User: Here are a target, a helix-turn-helix domain-containing protein from Sphingobacterium, and an 83-residue minibinder.

Target: MAEKEESIYELNKNMCKFIQQNYFDPFKIDGVETSQNKYAEECDLSSSTISKIENPKGYNISISTLHKLTRFQKIDLDKFFTEFIIQFPQHRAEL

Starting design: LTEDERVKIHLRLMLMMVEAYEKALDAGEITPDPEDFSLTKAEIQAVKKVIKEGIKAGAPMADLKKLERLLDEYEAEWIKRQQ

How does the binder sit?

Advisor: Its first helix lays I9, L13, M14, M16 and M17 across a hydrophobic target surface that includes L11, I63, F81 and I85, while binder R6 and H10 engage target D78. The following loop hydrogen-bonds to target S46, T49, S62 and K68. All structures here, and all verdicts on whether binding improves, worsens or holds, are computed rather than measured.

User: What do the binder replacements D4N, M14I and D26N do? M14 rests against target F81; neither aspartate has a steady contact.

Advisor: Predicted affinity rises, and this becomes the working design. I14 still meets target F81, and the asparagines make no lasting contact. A stiffer, branched side chain may suit the aromatic ring, but removing negative charge could also contribute.

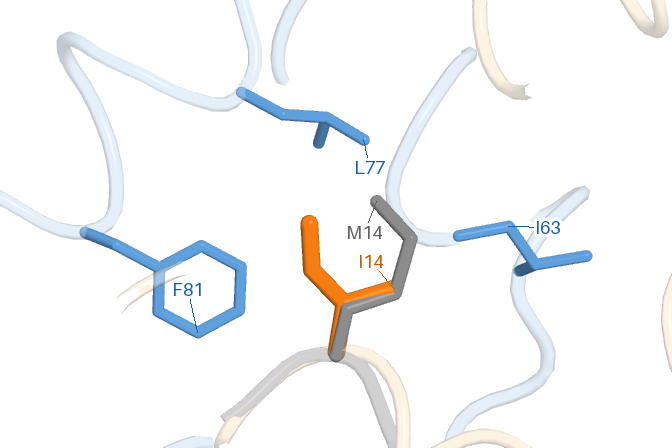
M14I beside target I63, L77 and F81, with the old side chain gray, the new one orange and target residues blue. Only one of the repeated predictions is pictured each time, with dashes for its possible hydrogen bonds; the discussion ignores those that don't recur across predictions.

User: What about L13M, A24L and E35V? L13 lies against target L11, F81, F84 and E94, A24 grazes N60, and E35 hydrogen-bonds to S46, T49 and S64.

Advisor: The modelled interaction gets much weaker. L24 reaches target I8, Y9 and N60, but M13 leaves L11 and V35 only brushes S64. Losing the loop's hydrogen bonds may contribute, as valine's side chain cannot form them.

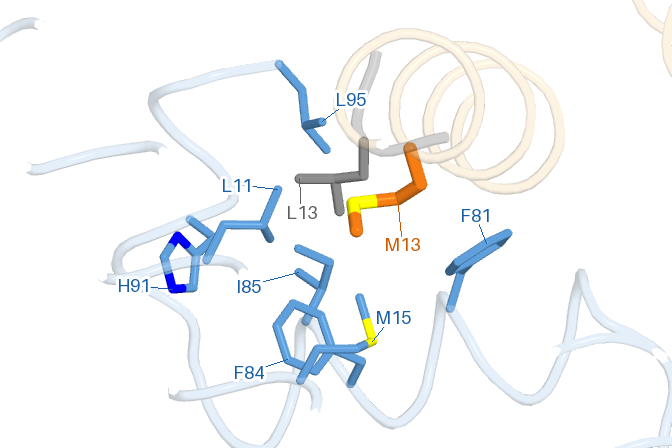
L13M among target L11, F81, F84 and L95.

User: And A57S with G58N, where neither old residue steadily touches the target?

Advisor: This mutant badly underperforms in silico and yields no reliable pose. Contacts offer no explanation, though the turn after the binder's second helix may favor glycine's flexibility.

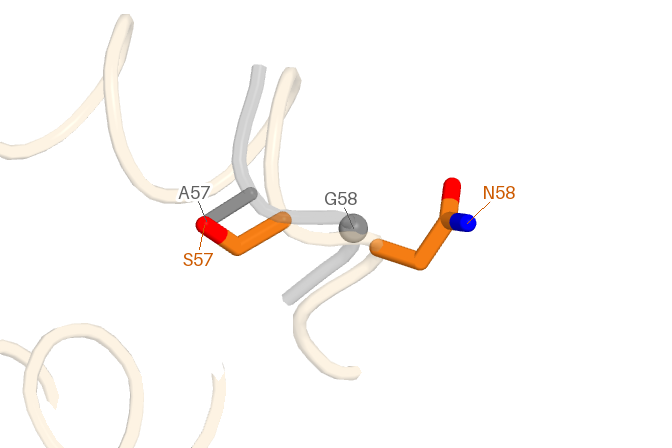
A57S and G58N, with no target residue near enough to draw.

User: How do E35K and E73Q fare? E35 bonds to target S46, T49 and S64, while E73 has no steady partner.

Advisor: Predicted affinity falls sharply. K35 forms a salt bridge with target D44 but gives up those hydrogen bonds, and Q73 stays unengaged. The new charge pair apparently cannot offset the losses, which include binder M17's contact with target I63.

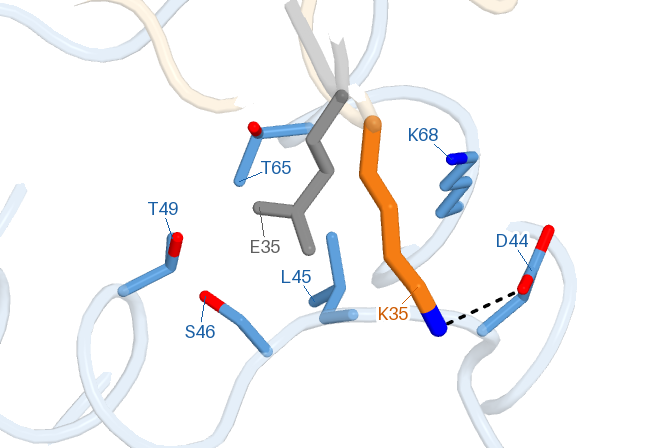
E35K near target D44, S46, T49 and K68.

User: Suppose the same E35 becomes aspartate, E35D, alongside K65R at a position with no steady contact?

Advisor: Predicted affinity is far lower. D35 keeps the glutamate's contacts and R65 adds none, but binder S38, L39 and V47 lose target S64, H67 and I63, respectively. The shorter side chain might tug the loop out of place in this pose.

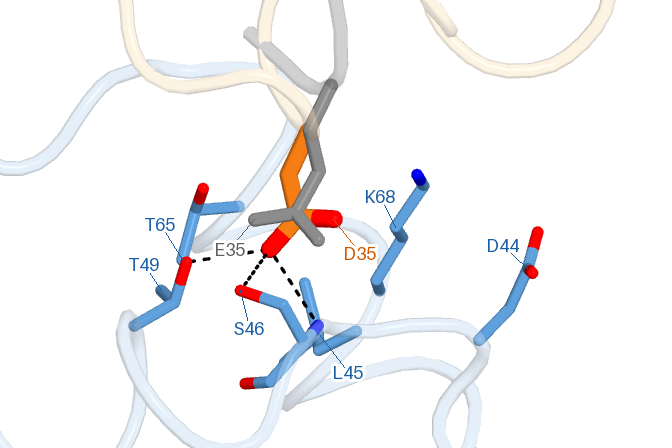
E35D beside target L45, S46 and T49.

User: What happens with E19D, A57S and W78F? None of the old residues holds a target contact.

Advisor: The modelled interaction weakens greatly. D19 gains a salt bridge to target K4, and the other replacements remain unengaged, but binder V47 and Y74 both leave target I63. The replacements may disturb how the binder's helices fit together.

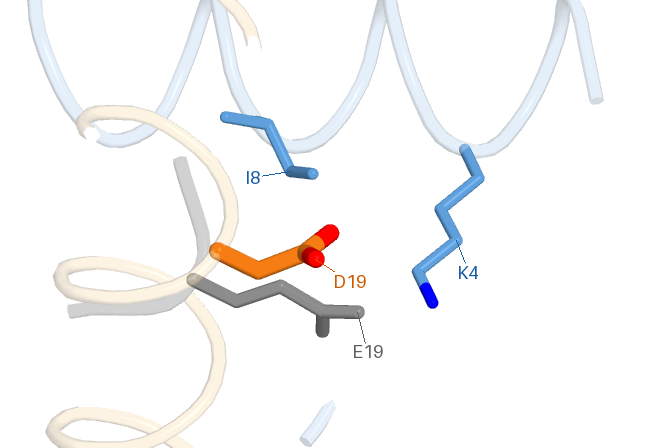
E19D near target K4 and I8.

User: Consider I9Y, I14V and Y74L. I9 touches target I85, R92 and L95, I14 touches F81, and Y74 touches I63 and S64.

Advisor: In silico, the mutant underperforms by a wide margin, and its placement is uncertain. Tyrosine might crowd position 9 while the smaller side chains leave gaps, but these effects cannot be separated.

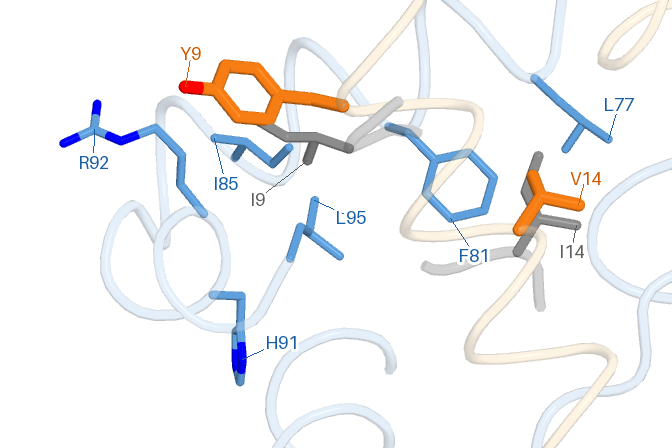
I9Y and I14V with target F81, I85, R92 and L95.

User: And H10L with S38E? H10 hydrogen-bonds to target D78 and T82 and leans on F81; S38 bonds to S64 and K68.

Advisor: Predicted affinity falls steeply, with no trustworthy pose. Leucine cannot supply histidine's hydrogen bonds, and glutamate may be too long for serine's place; either could be responsible.

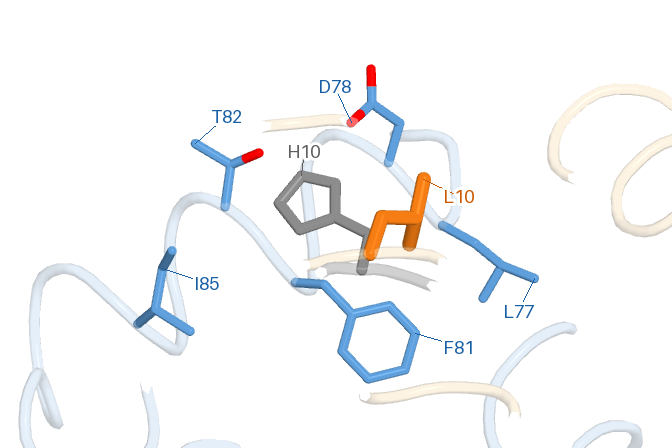
H10L facing target D78, F81 and T82.

User: What does E35D do with A59P? E35 bonds to target S46, T49 and S64; A59 makes no steady contact.

Advisor: The modelled interaction gets much stronger, making this the working design. Neither new residue holds a target contact, but the pose shifts. Binder L13 gains target I85 and H91, and binder K23 pairs with E5. In this pose, binder D36 bonds to target S46 and T49, and the third helix lies along H67, R71 and L77. Proline may stiffen the turn before that helix. Since E35D fares poorly alongside K65R, A59P is a plausible contributor, though it is never tested alone.

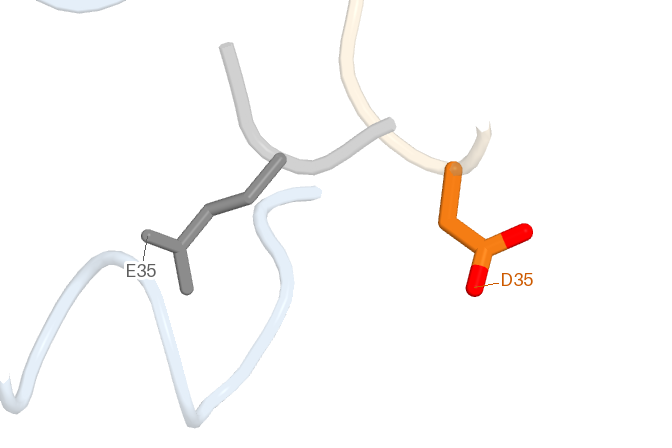
E35D, with the old binder laid onto the new pose and no target residue close enough to draw.

User: What about K23R and D72Q? K23 pairs with target E5, and D72 engages H67 and R71.

Advisor: Predicted affinity is essentially unchanged, so the working design stays. R23 only skims target I8 and Q72 skims H67. Binder E75 picks up H67 and R71, perhaps compensating.

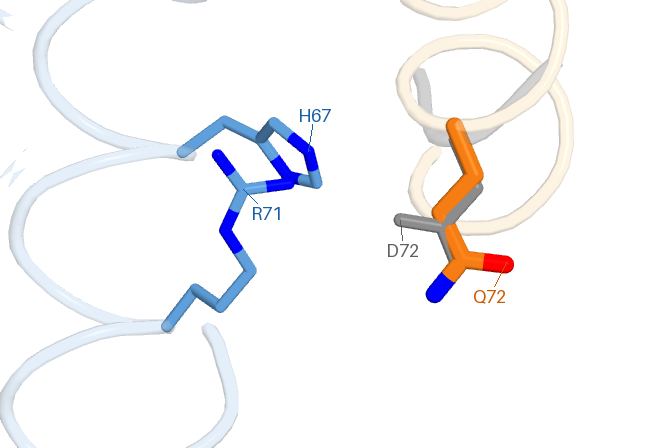
D72Q beside target H67 and R71.

User: How about Y21H, G58S and E68D? Y21 touches target S62, G58 has no steady partner, and E68 pairs with R71 while contacting D76 and L77.

Advisor: The mutant performs about equally in silico and is not carried forward. H21 touches target N60 and S62, and S58 stays unengaged. D68 loses the salt bridge but still bonds to target L77's backbone, suggesting the bridge is dispensable here.

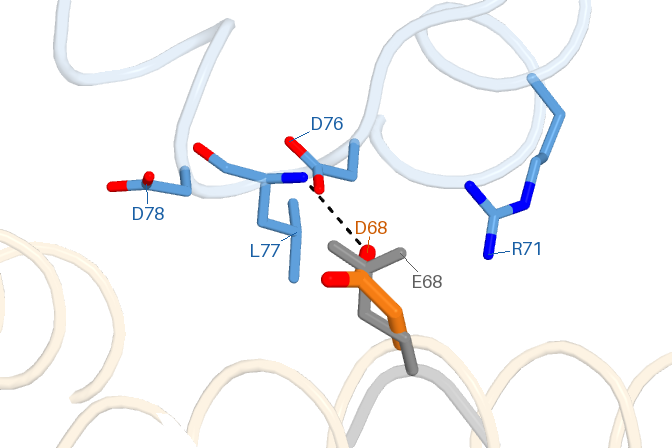
E68D near target R71, D76 and L77.

User: And D36N, F37Q and L64Y? D36 bonds to target S46 and T49, F37 lies on S64 and K68, and L64 meets L77 and D78.

Advisor: Predicted affinity is lower. N36 loses its bonds to the side chains of target S46 and T49, and Q37 leaves S64. Y64 adds bonds to the backbone of target L77 and D78, which seemingly cannot make up for the looser loop.

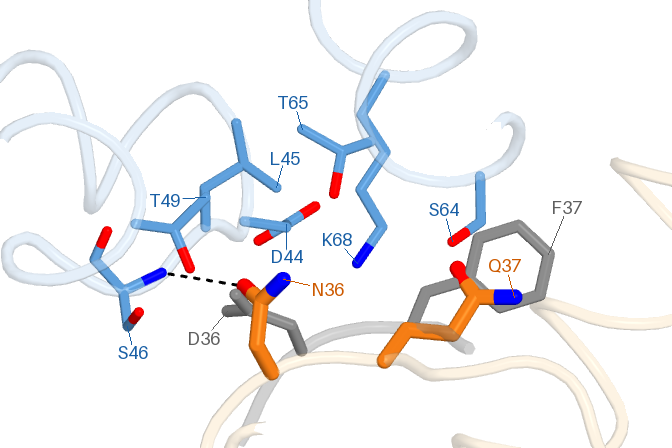
D36N and F37Q with target S46, T49, S64 and K68.

User: What if L64Y comes with L71F? L64 contacts target L77 and D78, and L71 contacts I63 and H67.

Advisor: The modelled interaction becomes far weaker. Y64 now has no steady partner, F71 keeps only target I63, and binder L67 leaves L77. Together, the rings may be too bulky for the third helix to settle.

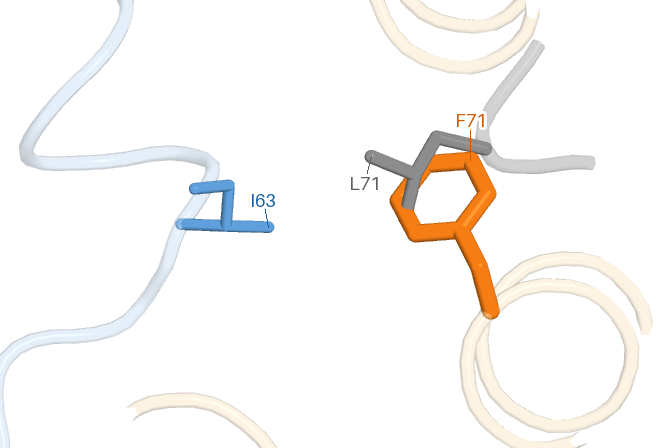
L71F beside target I63, with the old binder laid onto the new pose.

User: What do V18Y, D36E and E75L do? V18 touches target I63, D36 bonds to S46 and T49, and E75 pairs with K68 but also sits near the like-charged D44.

Advisor: This mutant underperforms in silico. Y18 and E36 retain the old contacts, but L75 cannot form the salt bridge, and binder D33 loses its bonds to target S46 and S48. The longer glutamate may displace the loop.

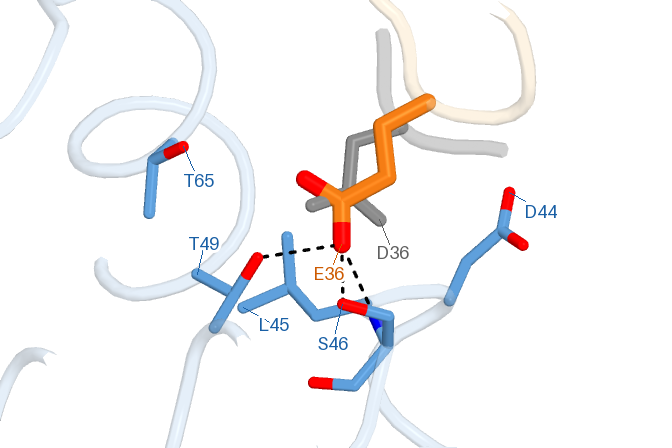
D36E beside target L45, S46 and T49.

User: How about I14W and M61Y? I14 rests on target F81, and M61 grazes D78.

Advisor: Predicted affinity drops a long way. W14 reaches target I63 and L66 as well as F81, but binder M17 loses I63, and Y61 has no steady contact. Tryptophan may be crowding its neighbors aside.

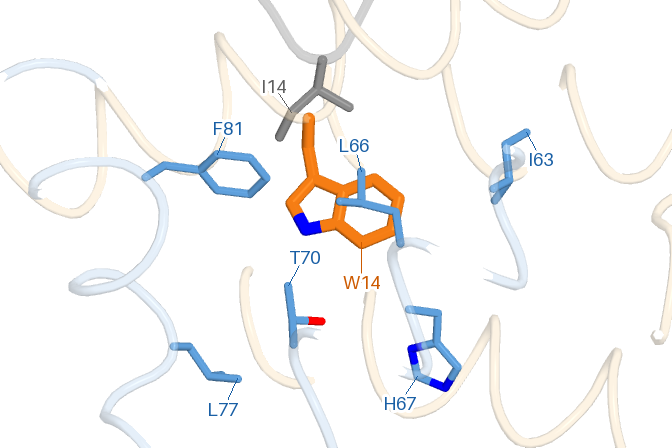
I14W among target I63, L66 and F81.

User: And A20W, D36W and L39Y? A20 touches target I8, D36 bonds to S46 and T49, and L39 brushes I63 and S64.

Advisor: The modelled interaction is much weaker, and no dependable pose emerges. The large rings probably overfill these sites, and tryptophan cannot accept hydrogen bonds as aspartate does.

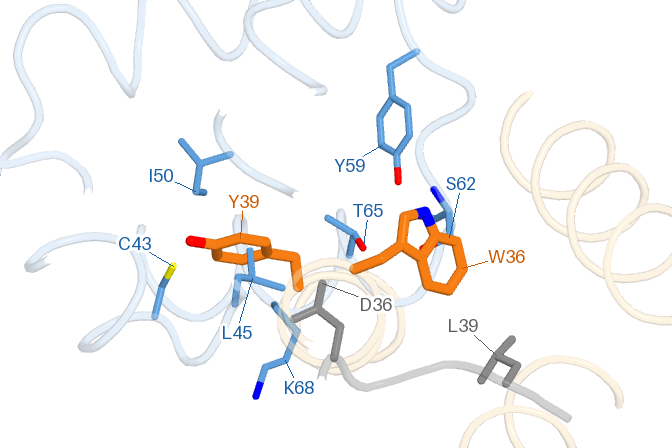
D36W and L39Y near target L45, S62, T65 and K68, with the mutant laid onto the earlier design's pose.

User: What about R12K, S38T and E75Y? R12 touches target L95, S38 grazes S64, and E75 pairs with K68 near D44.

Advisor: Predicted affinity holds about level, leaving the working design in place. K12 loses its contact, and T38 still grazes target S64. Y75 hydrogen-bonds to target D44 and K68, which may substitute for the salt bridge while easing repulsion.

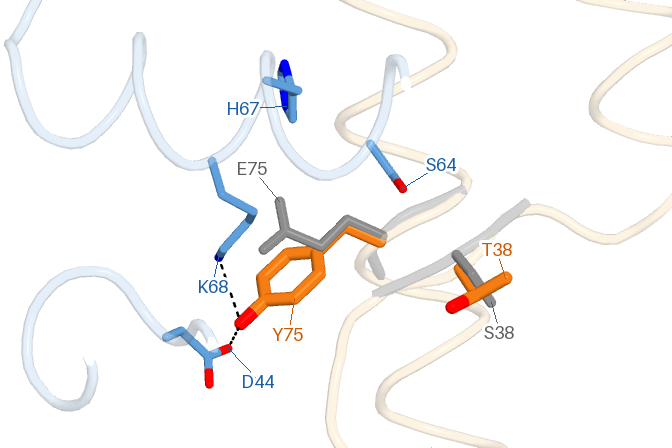
E75Y and S38T with target D44, S64, H67 and K68.

User: Which design comes out best, and what does this target want?

Advisor: The best carries D4N, M14I, D26N, E35D and A59P. Its predicted affinity is far higher than the starting design's, and its interface is modelled with confidence.

Final design: LTENERVKIHLRLILMMVEAYEKALNAGEITPDPDDFSLTKAEIQAVKKVIKEGIKAGPPMADLKKLERLLDEYEAEWIKRQQ

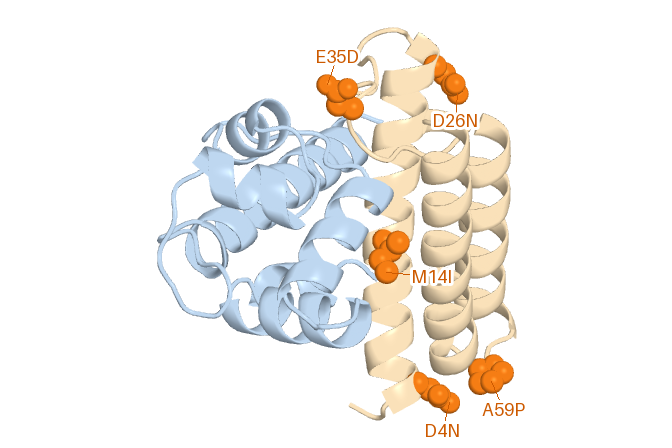
The final complex, with the target pale blue, the binder pale orange and side chains that differ from the start as orange spheres.

The predictions favor medium-sized hydrophobic side chains at binder positions 9, 13, 14 and 17, covering target L11, I63, L66, F81, I85 and L95, with R6 and H10 offering polar partners to target D78. In the loop, they favor binder D33 and D36 accepting hydrogen bonds from target S46, S48 and T49, and F37 lying against S64 and K68. On the third helix, they favor leucines at 64, 67 and 71 against target L77, I63 and H67, with proline at 59, alongside D35, in the best combination.

Binder positions 12, 23, 68, 72 and 75 appear tolerant of other polar side chains. The predictions discourage large rings at 9, 14, 20, 64 and 71, stripping hydrogen-bonding groups from 10 or 36, and adding a salt bridge at the expense of hydrophobic packing. Because the replacements come in groups, these preferences remain inferences.